# Antibody swaps against a DUF4160 protein

Our target was a DUF4160 domain-containing protein from Pseudomonadota.

Target sequence: MAAVQAQFGASTGVFVPSLDVVYLFHYTNRVTNYEPIGDWRARINGMEHGIPHVHVQFRDGSRVVLAIETGALLAGRVRPVQRLAAVRAWIADRRNELLAEYRRLNP

Starting antibody Fv: VH: QVQLVQSGAEVKKPGSSVKVSCKASGYTFTNYKISWVRQAPGQGLEYLGIIWSRDGLTNYNEKFKGRVTITADKSTSTAYMELSSLRSEDTAVYYCARWDLGSPSSGSGLAVWGQGTMVTVSS VL: DVVMTQSPLSLPVTLGQPASISCRSSQSLLLSNGKSYLYWFQQRPGQSPRRLIYEASNRDSGVPDRFSGSGSGTDFTLKISRVEAEDVGVYYCMQGLQIPYTFGQGTKLEIK

This is the structural model for those sequences.
């Protein structure tokens, strides 16, 4: 509606099919970045689907996607793989918070 | 309307490679994931891997580790799957499929499938 | 890997009669959001798979209401209330929770 008009007029750009416009408007520009921890930081994106997950970026440019509930590696890699242990512990400590935020950004 | 159109059938010799393309249209390519699934003659479906089109991040079925490479070209809205070191047991139809957003009206999972690409590996 | 077990693997059915296909996963597919990540596909002869049911029980748009999915966690069922000639094909369940995503062996439905 109004945001669709503003998005169109603001030259931000990506043409989307009309059926998806309201859904995309709610989630296309929303992310939650968490504070860096050592050499990595987590992020939850809108416009995601499937299993609730976080994106993690490391200082060396490595990127992974981890399932919030299980800690499973869904995409990407980091070397050595043991570096995921701290990330998984951080997720486990905040599982309910992260699941709530994922749902908020991806209802 | 959403479509995935795959490249044509291929006949390959053992030890060579094949690269199958999957051209997406009717949606914003970078907002979705593309998975690859194969089906040997008379057999069931087997997952090969997935690419997150926005980030280029991939995950592969460990069974195919080292032989499967999945890529995406955002400028052409095309995903690719390359299988190397082909063997006769790689003879199959290869499908690409889009992993949907899970919106209230469309659900999640492998909603849109390409038409399939027959790859025959024979000596 | 999550093992998906379908039964029966061959299902001859009299036209107009009900059909039921079972799928069991070696691990729960249910997450705390209340969703079970179980999917049903139909593959008609010579065609690509078609999604029928997503997230255990939700019928895809354009799928006849004679198809229904049920179950949660580890045990799932696809039912066809009255089989029609166009229902001939192979039916697959798939779990979409843990990579690699895995399919059941398939159930070949035939009119006897």
């Amino acid at each position: 509606m109004a945001a669709v008009q503003a998005q169109f007029g603001a030259s931000t750009g990506v043409f989307v099919p009309s059926l998806d416009v309201v859904y995309l408007f709610h989630y296309t520009n929303r992310v939650t970045n968490y504070e860096p921890i050592g050499d990595w930081r987590a992020r939850i994106n809108g416009m995601e689907h499937g299993i609730p997950h976080v994106h993690v970026q490391f200082r060396d440019g490595s990127r992974v996607v981890l399932a919030i509930e299980t800690g499973a590696l869904l995409a990407g890699r980091v070397r050595p793989v043991q570096r995921l242990a701290a990330v998984r512990a951080w997720i486990a400590d905040r599982r309910n918070e992260l699941l709530a935020e994922y749902r908020r950004l991806n209802p | 309307q959403v479509q995935l159109v795959q490249s044509g059938a291929e006949v390959k010799k053992p030890g060579s490679s094949v690269k199958v393309s999957c051209k997406a249209s009717g949606y914003t390519f970078t907002n979705y994931k593309i998975s690859w699934v194969r089906q040997a003659p008379g057999q069931g479906l087997e997952y090969l891997g997935i690419i997150w089109s926005r980030d280029g991040l991939t995950n592969y079925n460990e069974k195919f580790k080292g032989r499967v490479t999945i890529t995406a070209d955002k400028s052409t809205s095309t995903a690719y799957m390359e299988l190397s070191s082909l063997r006769s047991e790689d003879t199959a139809v290869y499908y690409c499929a889009r992993w949907d957003l899970g919106s209230p009206s469309s659900g999640s999972g492998l909603a849109v499938w390409g038409q399939g690409t027959m790859v025959t590996v024979s000596s | 890997d999550v093992v998906m077990t379908q039964s029966p693997l061959s299902l001859p059915v009299t036209l107009g009669q009900p059909a039921s296909i079972s799928c069991r996963s070696s691990q729960s597919l249910l997450l705390s959001n209340g969703k079970s990540y179980l999917y049903w596909f139909q593959q008609r002869p010579g065609q690509s798979p078609r999604r029928l049911i997503y997230e255990a029980s939700n019928r895809d748009s354009g799928v006849p209401d004679r198809f229904s999915g049920s179950g949660s966690g580890t045990d799932f069922t696809l039912k066809i209330s009255r089989v029609e000639a166009e229902d001939v094909g192979v039916y697959y369940c798939m779990q979409g929770l843990q990579i690699p995503y895995t399919f059941g062996q398939g159930t070949k439905l035939e009119i006897k």

Every structure and outcome here was predicted by computation, and none was measured.

## The light chain and the base of CDR-H3

We began with LC Tyr37→Asn (LC is the light chain and HC the heavy, each numbered sequentially). The tyrosine had rested against target Ile51. This mutant was predicted to be severely damaging and had no reliable placement on the target. Asparagine was probably too small and polar to cover that isoleucine.

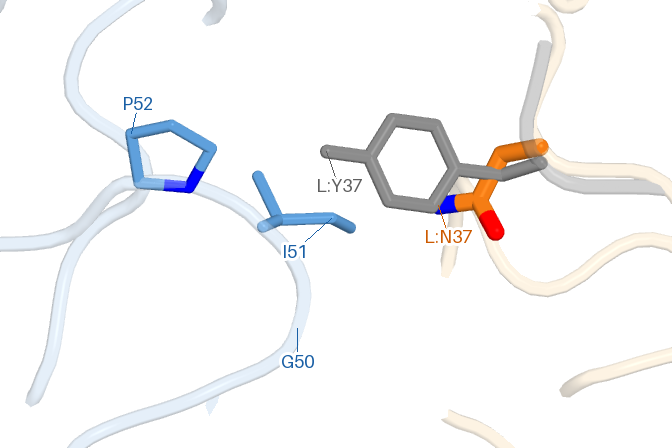
LC Tyr37→Asn is overlaid on the earlier pose near target Ile51, with the old side chain gray, the new one orange and target residues blue. Each close-up shows one of several predicted models, with close polar atoms joined by dashes; the text follows the consensus of the predictions, so the two can differ.

Next came HC Trp99→Lys + LC Leu97→Ile. The tryptophan had made no lasting target contact, while the leucine lay against target Ile51. The pair was computed to be highly unfavorable, and the complex became uncertain. Either the new charge or isoleucine's different branching could have disturbed the loops.

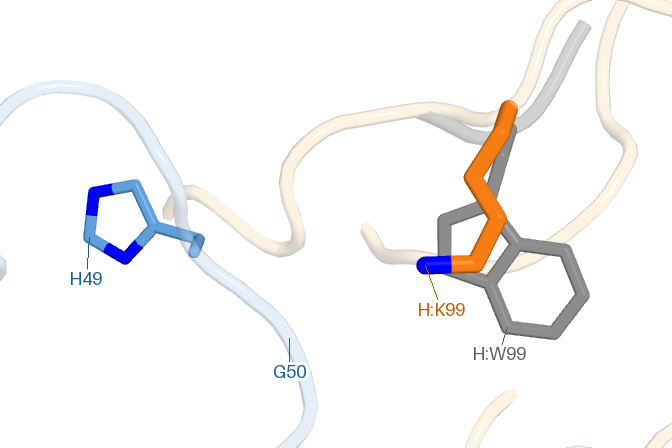
HC Trp99→Lys appears beside target His49 and Gly50.

LC Ser32→Arg + LC Tyr37→Leu changed CDR-L1, where the serine had hydrogen-bonded to target Glu69 and the tyrosine had covered target Ile51. The prediction was very damaging, with no dependable binding geometry. Arginine may have crowded a site suited to serine, and leucine lacked tyrosine's flat ring and hydroxyl.

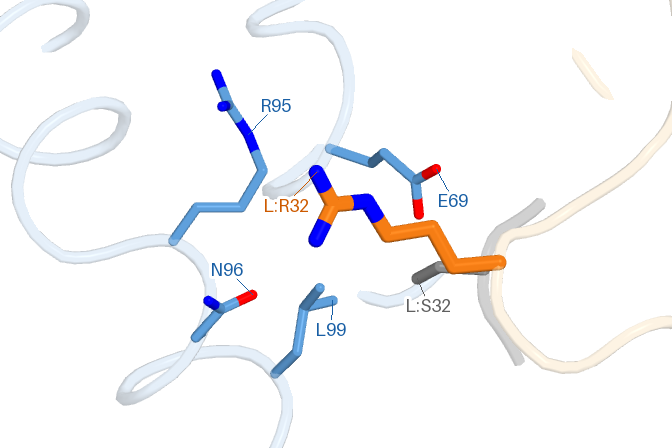
LC Ser32→Arg is overlaid on the earlier pose near target Glu69, Arg95 and Asn96.

HC Trp99→Lys + HC Asp100→Asn altered CDR-H3 neighbors that had no steady hold on the target. This mutant was computed to be strongly unfavorable and could not be placed with confidence. Lost contacts did not explain it, although both swaps made the loop more positive.

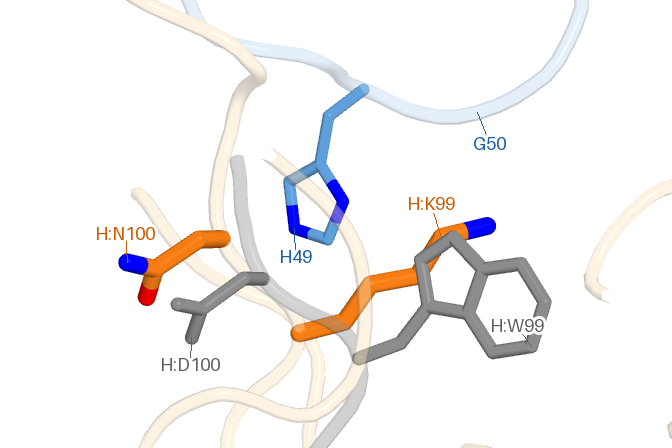
HC Trp99→Lys + HC Asp100→Asn is shown with target His49 and Gly50.

## The heavy-chain loops

Then we came to HC Trp52→His + HC Trp99→Arg. Unlike HC Trp99, HC Trp52 in CDR-H2 had packed broadly, against target His53, His55 and Val65 on the strands and Ala75 in a loop. The swaps were predicted to be very damaging, and no convincing complex emerged. Histidine's smaller ring probably covered that surface poorly, though the arginine may also have contributed.

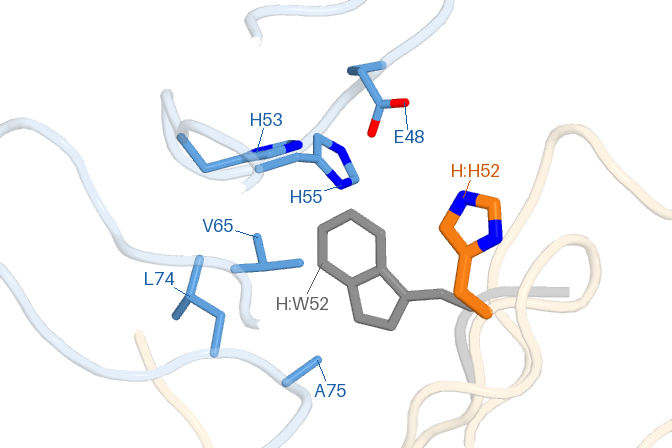
HC Trp52→His is overlaid on the earlier pose among target His53, His55, Val65 and Ala75.

HC Arg54→Lys + HC Thr58→Pro stayed in CDR-H2. The arginine had formed a salt bridge with target Glu48, and the threonine a backbone-to-backbone hydrogen bond with target Gly76. The result was computed to be highly unfavorable, leaving the docking unresolved. Lysine kept the charge, so proline, which restricts the backbone and lacks an amide hydrogen, was a plausible but unproven cause.

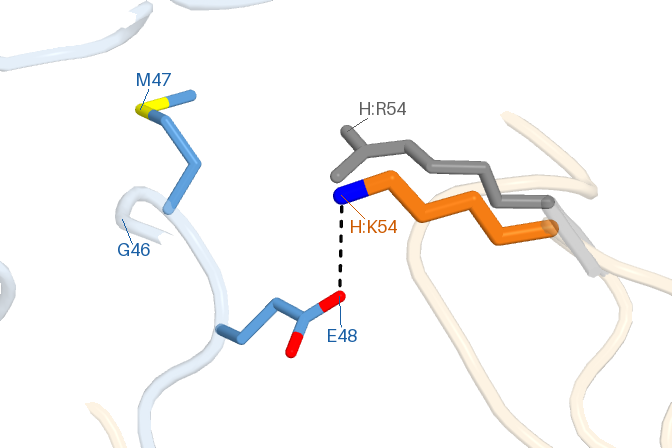
HC Arg54→Lys sits near target Gly46, Met47 and Glu48.

HC Trp99→Thr put a small, neutral residue in place of the CDR-H3 tryptophan, which had no persistent target contact. It was predicted to be advantageous and replaced the starting antibody as the best design so far. The threonine only grazed target His49. Elsewhere, HC Leu57 gained packing on target Ala75, while LC Ile99 loosened from target Leu74. Removing bulk without adding charge may have let the loops settle differently.

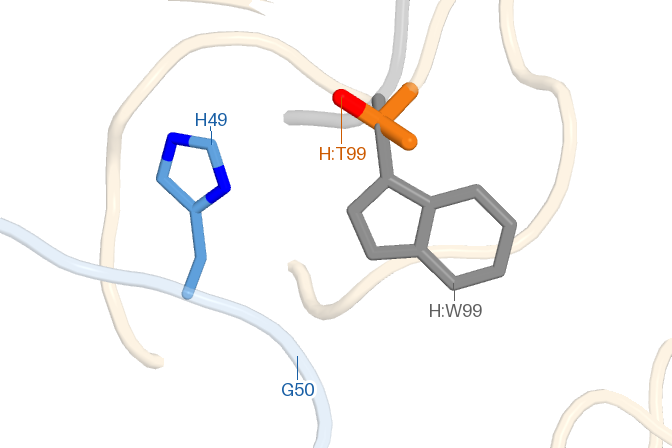
HC Trp99→Thr is shown beside target His49 and Gly50.

On that new background came HC Trp52→His + LC Ser32→Gly, changing the ring on the target's strands and the serine bonded to target Glu69. This was computed to be strongly unfavorable, with no trustworthy arrangement of the partners. Reduced ring coverage, a looser CDR-L1 or both could have been responsible.

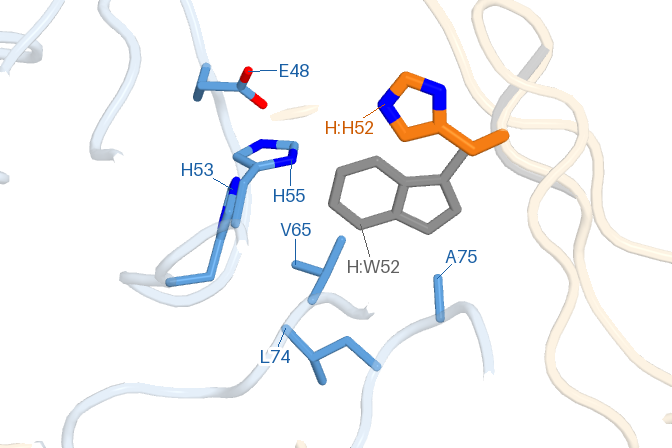
HC Trp52→His is overlaid on the earlier pose near target His53, His55 and Val65.

## Around target Glu48, Ile51 and Leu74

In HC Lys33→Arg + LC Ile99→Glu, both old residues had made only glancing contacts: the CDR-H1 lysine with target Glu48 and His49, and the CDR-L3 isoleucine with target Leu74. The mutant was computed to be highly favorable, and both swaps joined HC Thr99 in the best design so far.

HC Arg33 formed a salt bridge with target Glu48 and a hydrogen bond to the backbone of target His49. LC Glu99 merely brushed target Leu73 and Leu74, while HC Trp52 extended its packing to that same Leu74. Arginine's broad guanidinium group can engage several acceptors at once, which offered a likely explanation, but neither swap was made alone.

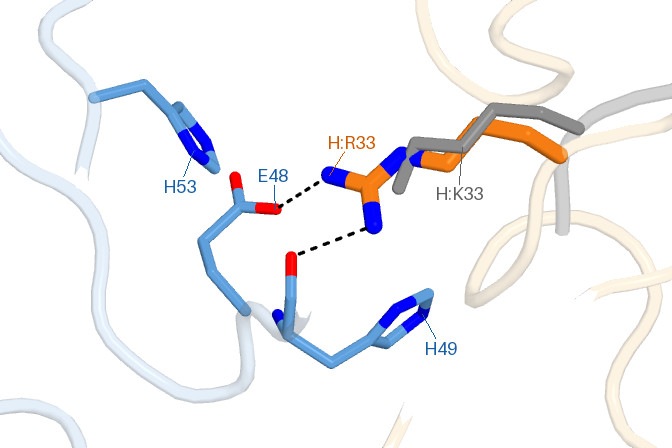
HC Lys33→Arg appears with target Glu48, His49 and His53.

HC Leu57→Asp + LC Leu31→Tyr followed. The HC leucine had lain against target Arg63, Ala75 and Gly76, and the LC leucine against target Ile51 and Glu69. The pair was predicted to be severely damaging and gave no reliable complex. Aspartate might have paired with the arginine, but it removed nonpolar surface, and tyrosine may have been too bulky.

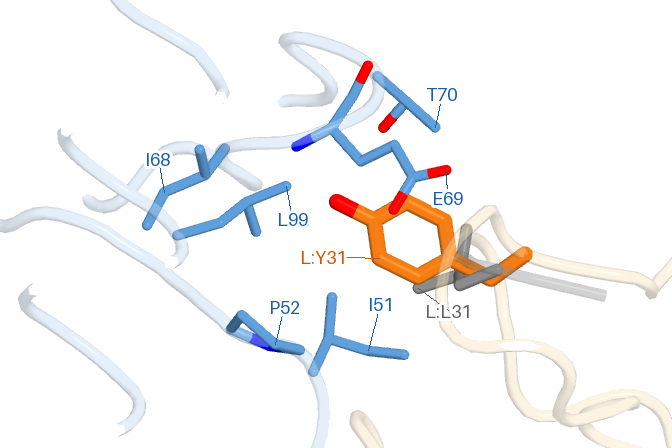
LC Leu31→Tyr is overlaid on the earlier pose near target Ile51, Pro52 and Glu69.

HC Leu57→Phe + LC Tyr37→Phe enlarged the leucine beside target Arg63, Ala75 and Gly76 and removed the hydroxyl from the ring on target Ile51. It was computed to be very unfavorable, and its placement was uncertain. Hydrophobic character alone seemed insufficient, so leucine's shape, tyrosine's hydroxyl or both probably mattered.

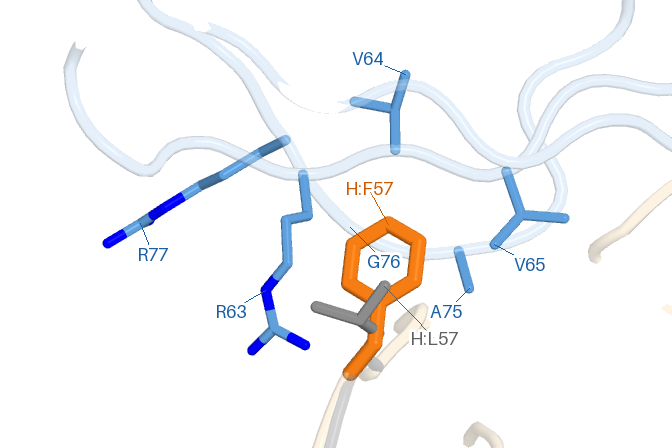
HC Leu57→Phe is overlaid on the earlier pose near target Arg63, Ala75 and Gly76.

LC Glu99→Leu replaced the glutamate that had skimmed target Leu73 and Leu74. This swap was predicted to be damaging, so glutamate stayed. The new leucine did pack on target Leu74, but HC Trp52 lost its own packing there. The two side chains may have competed for that residue, which would also fit the earlier arrangement with LC Ile99.

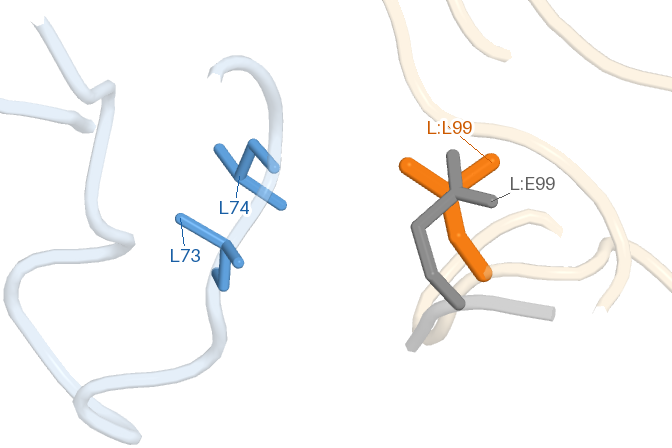
LC Glu99→Leu is shown beside target Leu73 and Leu74.

## The target's strands and neighboring loop

HC Trp52→His + LC Leu97→Phe changed the tryptophan spanning target His53, His55, Val65, Leu74 and Ala75, along with a leucine that by now scarcely reached target Ile51. The outcome was computed to be highly unfavorable, with no credible docking. Lost tryptophan packing was again a likely cause, although histidine never appeared without a second swap.

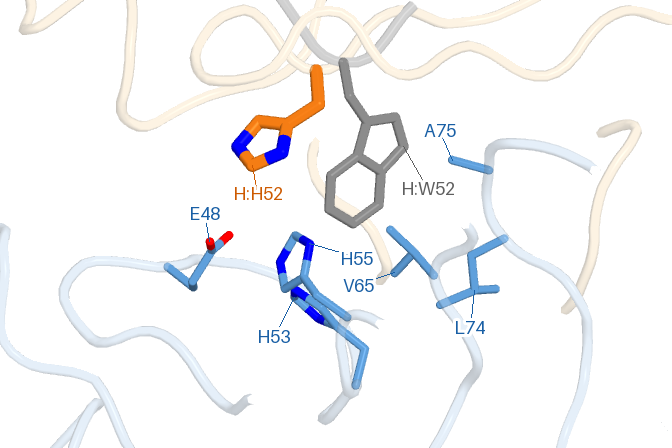
HC Trp52→His appears among target His53, His55, Val65, Leu74 and Ala75.

HC Asp55→Tyr replaced a CDR-H2 residue whose backbone had hydrogen-bonded to target Arg63. It was computed to be unfavorable. Tyrosine made hydrogen bonds to target Asn45 and Glu48 and packed on target His55, but the Arg63 bond disappeared. Those new contacts apparently did not compensate, perhaps because aspartate supported the turn or complemented the nearby positive charge.

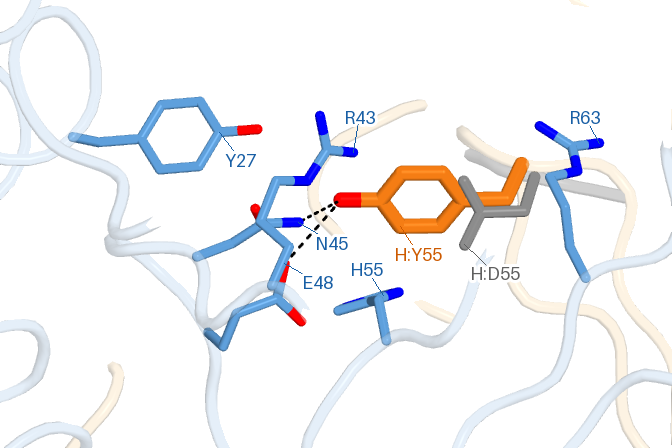
HC Asp55→Tyr is shown with target Asn45, Glu48, His55 and Arg63.

LC Tyr37→Phe + LC Glu99→Leu revisited the ring on target Ile51 and the glutamate at the edge of target Leu73 and Leu74. The combination was predicted to be severely damaging. Phenylalanine still met Ile51, leucine packed on Leu74, and HC Pro104 gained a backbone hydrogen bond with target Gly50. Because the leucine swap alone had cost less, the tyrosine hydroxyl probably mattered, though the contacts did not show why.

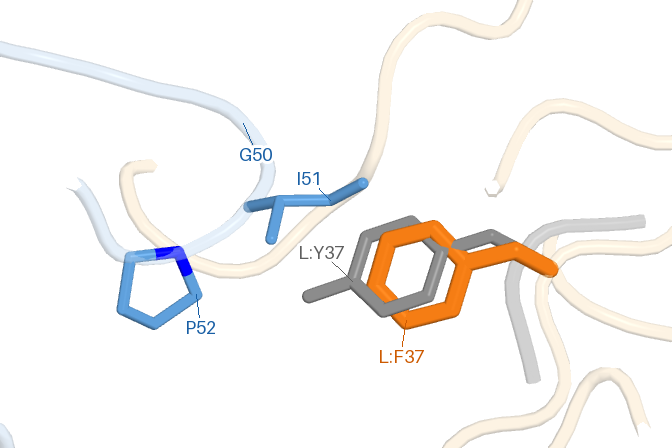
LC Tyr37→Phe sits beside target Gly50, Ile51 and Pro52.

## The interface as a whole

The best design overall carried HC Lys33→Arg + HC Trp99→Thr + LC Ile99→Glu. It was computed to be far more favorable than the start, with a confidently modelled interface.

Final sequence: VH: QVQLVQSGAEVKKPGSSVKVSCKASGYTFTNYRISWVRQAPGQGLEYLGIIWSRDGLTNYNEKFKGRVTITADKSTSTAYMELSSLRSEDTAVYYCARTDLGSPSSGSGLAVWGQGTMVTVSS VL: DVVMTQSPLSLPVTLGQPASISCRSSQSLLLSNGKSYLYWFQQRPGQSPRRLIYEASNRDSGVPDRFSGSGSGTDFTLKISRVEAEDVGVYYCMQGLQEPYTFGQGTKLEIK

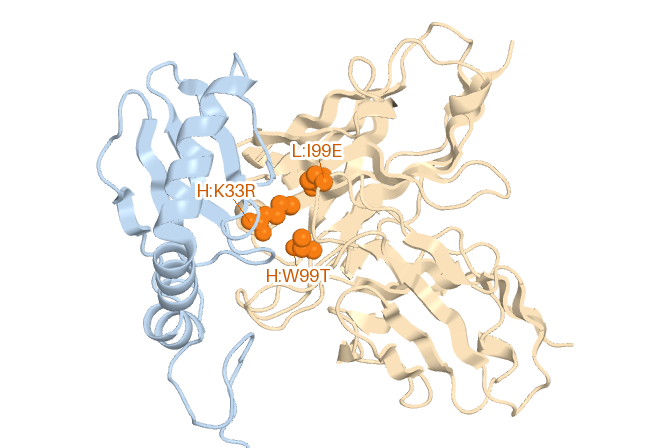
The final complex shows the target in pale blue and the antibody in pale orange, with side chains that differ from the start as orange spheres.

So what did this target want? The predictions favored a CDR-H2 with a large aromatic ring at HC 52 over target His53, His55 and Val65, and a leucine at HC 57 beside target Arg63 and Ala75. Around them, HC Asp55, Thr58 and Asn59 supplied hydrogen bonds to target Arg63 and the backbone of the Leu73–Gly76 loop.

Near target Glu48 and His49, they favored arginine at HC 33 and a small, neutral threonine at HC 99. On the light chain, they favored Leu31 and Tyr37 against target Ile51, a small hydrogen-bonding Ser32 at target Glu69, and glutamate over leucine at LC 99.

The predictions argued against tyrosine at HC 55 and against replacing LC Tyr37, even with phenylalanine. On the weaker evidence of paired swaps, they also discouraged shrinking HC Trp52, altering HC Leu57 or LC Ser32, and placing proline at HC 58 or a positive charge at HC 99.